The target is a winged helix-turn-helix domain-containing protein from Actinomycetes.

Target sequence: MMWEEFDPDDGAPGYVHRRVTDHLGSVIEAQNLAPGTRLPGERALASMLGVSIGTVRRALEDLRRRGVVVTLRAKGTFVVAGLGGES

Starting minibinder sequence: SPSFLKAAPGAIIFNNIDPKDEIMLEALAEHLLNLRRNILSEDPDGFTLETFKARAKSNGLDFSDAVIERIYKALERPKDGKKEMAKRLKKILQ

Backbone model:
Amino acid sequence: MMWEEFDPDDGAPGYVHRRVTDHLGSVIEAQNLAPGTRLPGERALASMLGVSIGTVRRALEDLRRRGVVVTLRAKGTFVVAGLGGES
Amino acid sequence: SPSFLKAAPGAIIFNNIDPKDEIMLEALAEHLLNLRRNILSEDPDGFTLETFKARAKSNGLDFSDAVIERIYKALERPKDGKKEMAKRLKKILQ
Repeated sequence: MMWEEFDPDDGAPGYVHRRVTDHLGSVIEAQNLAPGTRLPGERALASMLGVSIGTVRRALEDLRRRGVVVTLRAKGTFVVAGLGGES
Repeated sequence: SPSFLKAAPGAIIFNNIDPKDEIMLEALAEHLLNLRRNILSEDPDGFTLETFKARAKSNGLDFSDAVIERIYKALERPKDGKKEMAKRLKKILQ
């Protein structure tokens, strides 16, 4: 599963930002990204996903709240837990 | 071995944090506040020193028991946000 394997217009139910959050968490898990791995930047993610940068920022905020990633100002967003978001 | 990475996910990012590094302190503060929130969402009575210590250890946060207890006490109080928590962390880690 790759970052860009997301279709914002596929008719799936739910808010786009929640679907983006779940997709990003699924890529982290599916690729088994190690703690400390840096995610693509916000603009790159917006381009890859076909969504606004505001949607990406909200999705990253949700991942931070779940404890999946941390964001270091001016350095990027990094994986903290490989299984975050799992219920 | 993958087991060492699995056991210490937070250690790679927050290992040997400098108490003068405000960017890192704010990131740690946000992470700790979210960790508390997640513990409470799993069990409304679940945020205790024991559960926090276990979760911090599984996250690989390399703090002494005394520092962990001081962080726990700071997280117990009503929070004003990550900036206020970062100020408390600065004092605890100095």

All structures and outcomes described here are computed predictions, and none comes from a measurement.

The first mutant is I12S+N59F. Binder loop residue I12 grazes target P35, and N59, in helix 2, grazes target V80. The predicted effect on binding is strongly favorable, and both replacements are carried forward. The binder shifts, with S12 brushing target P35, V80 and A81, and F59 resting on target G67. Binder I13 gains a backbone-to-backbone hydrogen bond with target V80, while binder F14 and F4 meet target V80 and V68, respectively. A smaller residue 12 may let the loop settle while the new ring adds packing, but their contributions are not separated here.

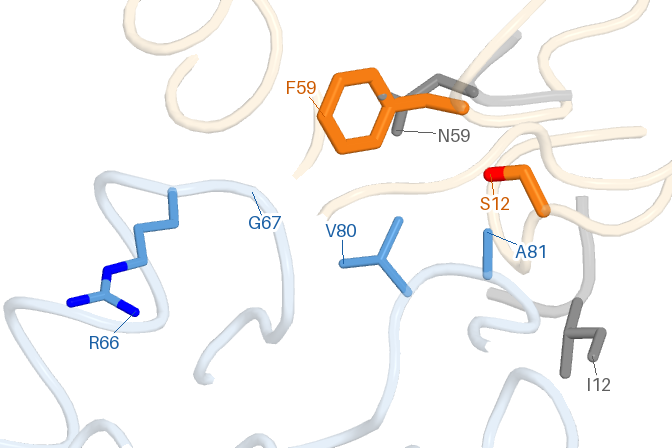
I12S+N59F near target R66, G67, V80 and A81, with the old binder laid onto the new pose (old side chains gray, new ones orange, target residues blue). Each close-up shows one of several predicted models, with close polar atoms joined by dashes; the text follows the consensus of the predictions, so the two can differ.

In A7S+I23M, binder loop residue A7 originally skims target A81 and G82, and I23, in helix 1, lies against target L72. Checked in silico, the pair looks like a large downgrade. S7 has no stable contact, and M23 reaches target L72 and R73. The pose moves and binder I13 loses its hydrogen bond and packing with target V80, which may outweigh the contacts gained.

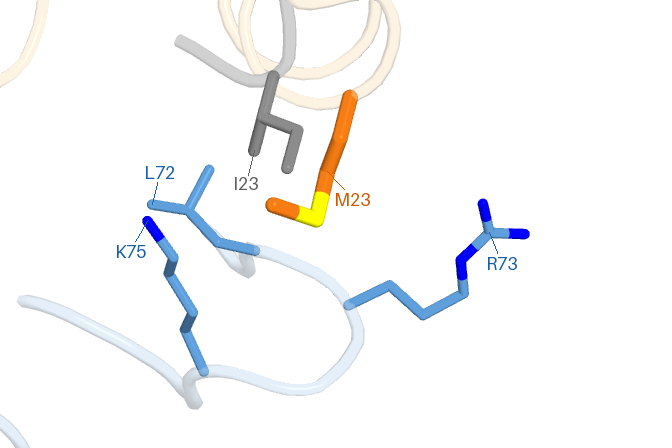
I23M beside target L72, R73 and K75.

S12I+R37E alters the lightly touching binder S12 and helix 1 residue R37, which leans on target R65 despite their like charges. In terms of predicted binding, this is a large step backward from the best design so far. I12 presses on target P35, but E37 forms no salt bridge, and the shifted binder loses its hydrogen bond to target V80. Bulk at position 12 may displace the loop, although either replacement could be responsible.

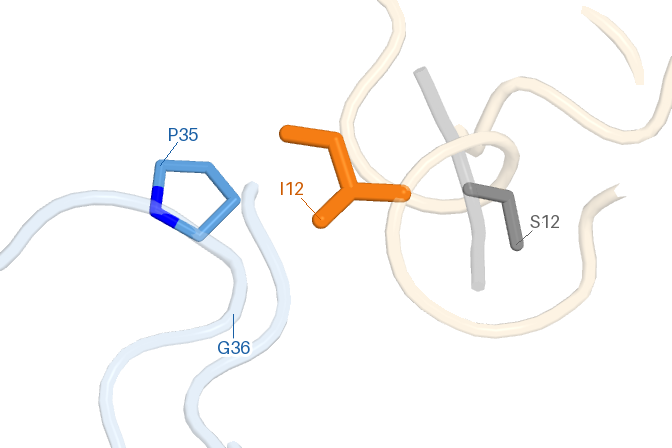
S12I near target P35 and G36, with the old binder laid onto the new pose.

E26Y replaces a binder helix 1 glutamate that forms a salt bridge with target R73. One would expect this mutant to bind more weakly than the best design so far. Y26 finds no lasting partner, so the cost probably reflects the missing charge pair.

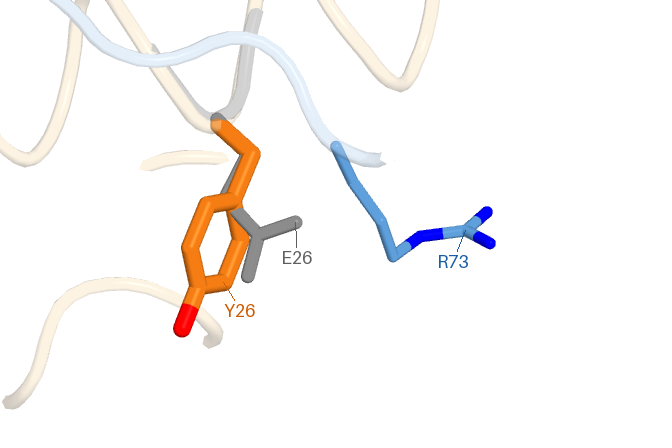
E26Y beside target R73.

S12F puts an aromatic ring where the binder's serine brushes target P35, V80 and A81. It likely disfavors complex formation by a wide margin. No reliable pose emerges, consistent with there being little room for a large side chain here.

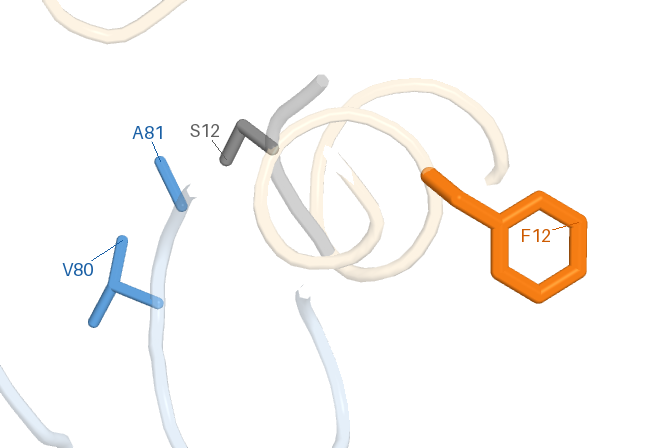
S12F near target V80 and A81, with the mutant laid onto the earlier pose.

I13V+N38D changes two of the binder's hydrogen-bonding residues. I13 sits against target G36 and V80 and bonds to the latter's backbone, while N38, in helix 1, bonds to the backbone of target R65. The computed effect on binding is strongly detrimental. The binder cannot be placed with confidence. Valine offers less packing surface and aspartate lacks asparagine's side-chain hydrogen bond donor, so both may contribute.

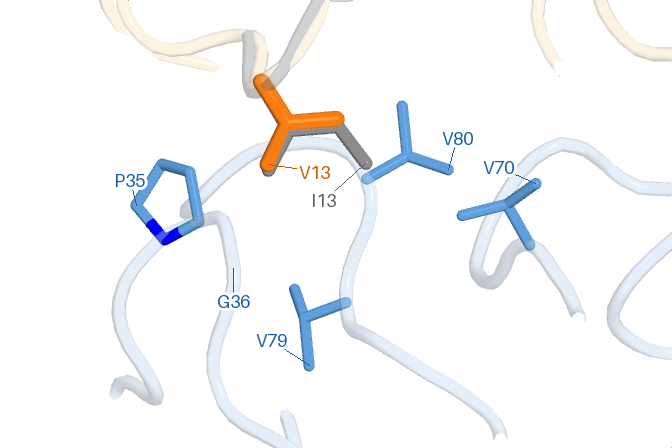
I13V among target P35, G36, V70, V79 and V80.

L5V+E30D involves binder loop residue L5, which has no stable target contact, and E30, which forms a salt bridge from helix 1 to target R64. In silico, it looks like a downgrade. V5 meets target L83 and G84, but D30 only grazes target R64, and binder I13 and F14 let go of target V80. Aspartate may be too short to hold the charge pair, though its effect is not isolated.

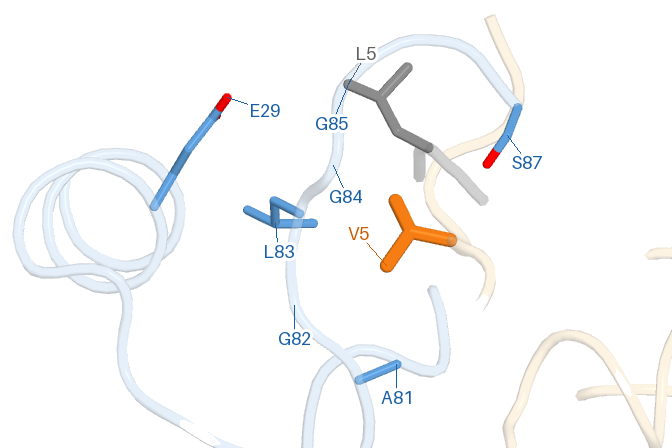
L5V near target E29, A81, G82, L83 and G84.

R37V+F59P replaces the binder side chains that rest on target R65 and G67, respectively. For modelled binding, it is a step back from the best design so far. Neither new residue keeps a contact, and in the shifted pose binder I13 and F14 leave target V80. Lost packing is a plausible cause, and proline may also disturb helix 2.

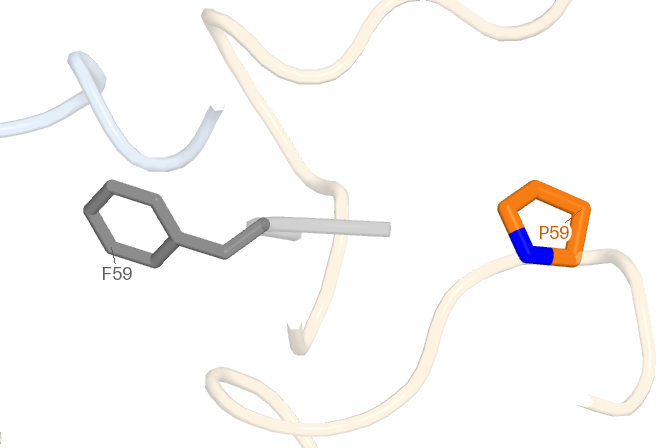
F59P, with the old binder laid onto the new pose.

P2N changes a proline near the binder's N terminus that has no regular contact with the target. The mutant is expected to bind much more weakly than the best design so far. N2 is equally unengaged, yet binder F4 loses target V68 and binder I13 loses target V80. Proline's rigidity may help position the loop, but no direct contact explains the result.

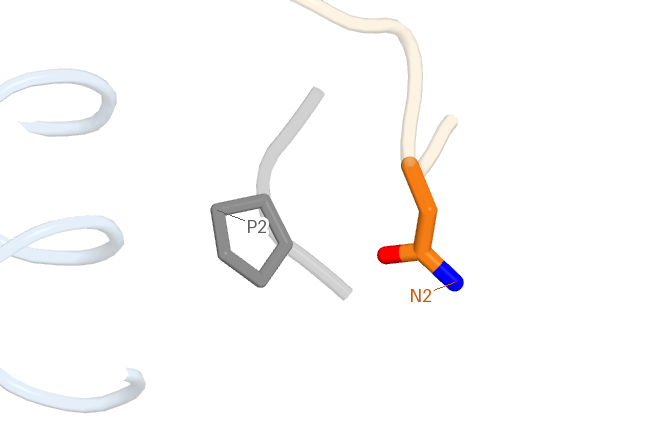
P2N, with the old binder laid onto the new pose.

In F14R+R37Y, binder loop residue F14 originally covers target V70 and V80, and binder R37 leans on target R65. The pair is predicted to strongly disfavor complex formation. It yields no dependable pose. A charged arginine probably suits the two valines poorly, although the tyrosine may share the blame.

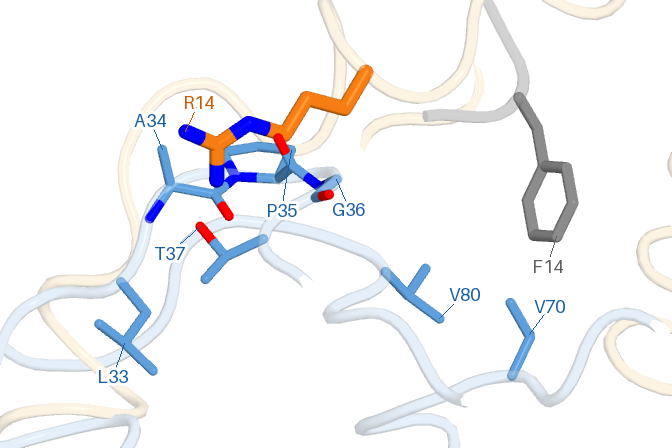
F14R near target P35, G36, V70 and V80, with the mutant laid onto the earlier pose.

F59E exchanges the binder ring lying on target G67 for a carboxylate. Its predicted effect on binding is detrimental. E59 only skims target A81, and binder F4 parts from target V68. This single replacement suggests that a broad nonpolar face suits the glycine's backbone better than a charge does.

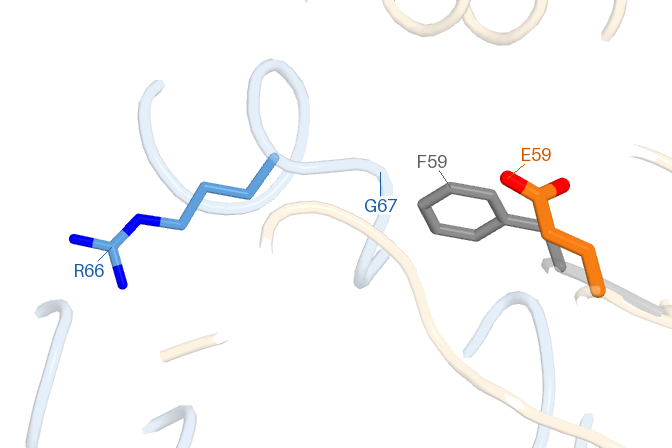
F59E beside target R66 and G67.

I13V, now on its own, removes one carbon from the binder side chain that contacts target G36 and V80. Checked computationally, it looks like a major downgrade. V13 meets target F78 instead, and the backbone hydrogen bond disappears. As the pose shifts, binder F14 loses target V80 and binder I23 loses target L72. The full isoleucine apparently helps keep the loop aligned.

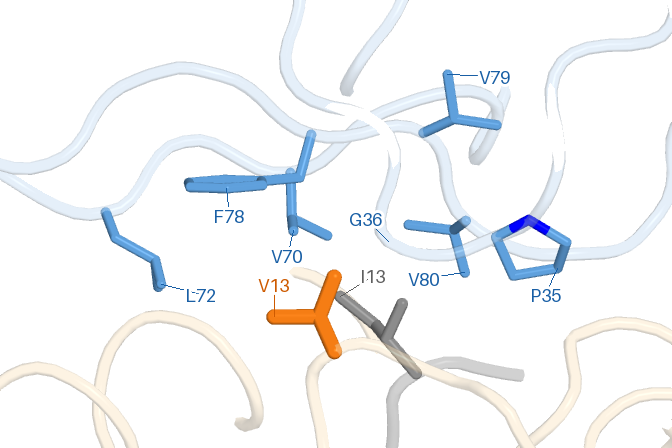
I13V among target G36, V70, L72, F78 and V80.

K73N replaces a lysine in binder helix 3 that has no persistent target contact. In terms of computed binding, it falls far behind the best design so far. N73 also lacks a partner, and binder F4 gains a contact with target G25. These contacts do not account for the decline.

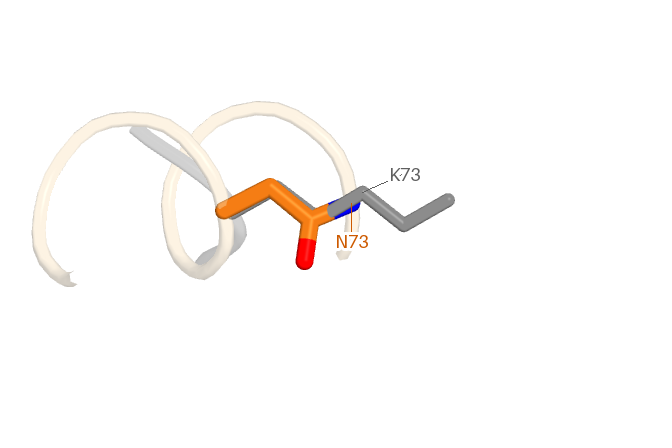
K73N in the binder, with no target residue close enough to draw.

S12I+I13P alters adjacent binder loop residues: S12 brushes target P35, V80 and A81, and I13 contacts target G36 and hydrogen bonds to target V80. One would expect far weaker binding than with the best design so far. The complex has no trustworthy pose. Proline lacks an amide hydrogen and restricts the backbone, which could prevent pairing with target V80, and bulk at position 12 may add to the problem.

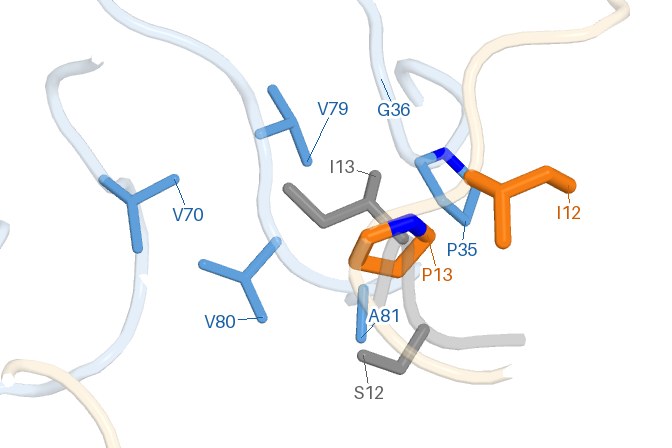
S12I+I13P near target P35, G36, V70 and V80, with the mutant laid onto the earlier pose.

S3T+S41E replaces two binder serines, in the N-terminal loop and helix 1, neither in stable contact with the target. The pair likely favors complex formation, and both replacements are carried forward. T3 grazes target R66, while E41 has no consistent partner in this model. Binder L5 gains a backbone hydrogen bond with target R66 and rests against target G67 and A81, while binder F4 and R37 lose their packing. The rearranged N terminus may explain the gain, but neither replacement can be credited alone.

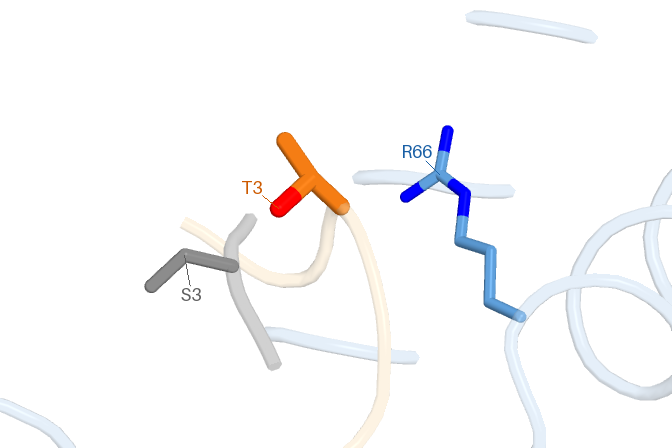
S3T beside target R66, with the old binder laid onto the new pose.

L93F enlarges a residue in binder helix 4 that has no lasting target contact. Its predicted effect on binding is favorable, and it is retained. F93 also stays off the target, but binder I13 gains packing against target G36, V70 and F78, while binder L5 gives up its recent contacts. Any influence is presumably indirect, perhaps through the binder's own fold.

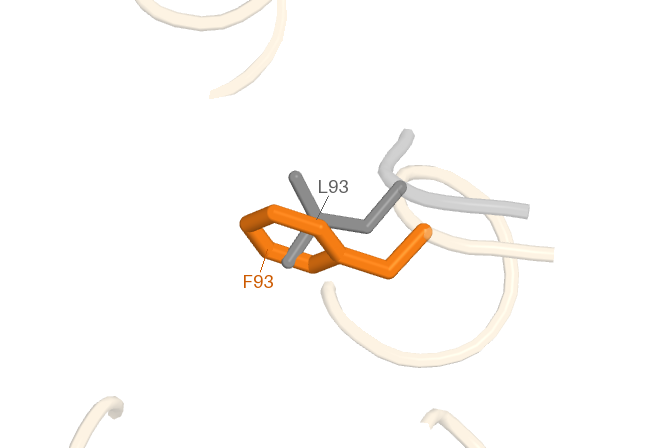
L93F in the binder, with no target residue close enough to draw.

The best design overall is S3T+I12S+S41E+N59F+L93F, which has a confidently modelled interface and is predicted to bind far better than the starting design.

Final sequence: SPTFLKAAPGASIFNNIDPKDEIMLEALAEHLLNLRRNILEEDPDGFTLETFKARAKSFGLDFSDAVIERIYKALERPKDGKKEMAKRLKKIFQ

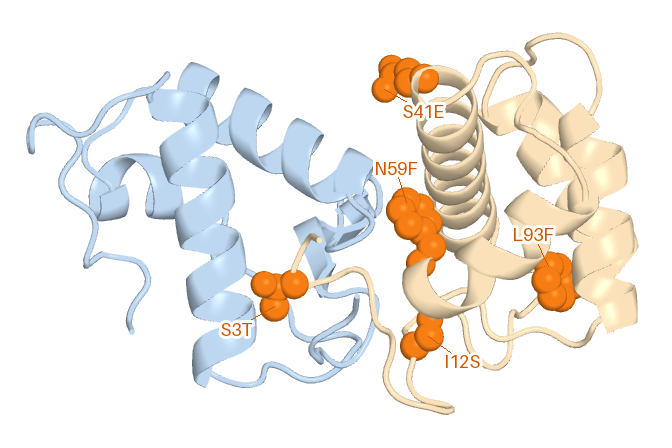
The final complex, with the target pale blue, the binder pale orange and side chains that differ from the start as orange spheres.

The predictions favor a binder that lays a hydrophobic loop across target G36, V70, F78 and V80. This calls for isoleucine at binder position 13, with its backbone bonded to target V80, a small residue such as serine at 12, and probably phenylalanine at 14. Phenylalanine is also preferred at binder position 59, over target R66 and G67.

Along helix 1, the favored design pairs acidic E26, E30 and E41 with target R73, R64 and R65, respectively, although the last pair appears only in the final model. Binder N34 and N38 hydrogen bond to the backbone of target R64 and R65. Nonpolar binder I23 and A27 cover target L72, and binder H31 lies against target G67, V70 and V80.

The predictions argue against bulk at binder position 12, a shorter side chain at 13, loss of the acid at 26 and an acid at 59. Paired replacements also caution, less certainly, against proline at 13 or 59, arginine at 14 and aspartate at 30 or 38. Binder P2 and K73 are best kept too, since replacing a residue with no direct target contact can still carry a large predicted cost.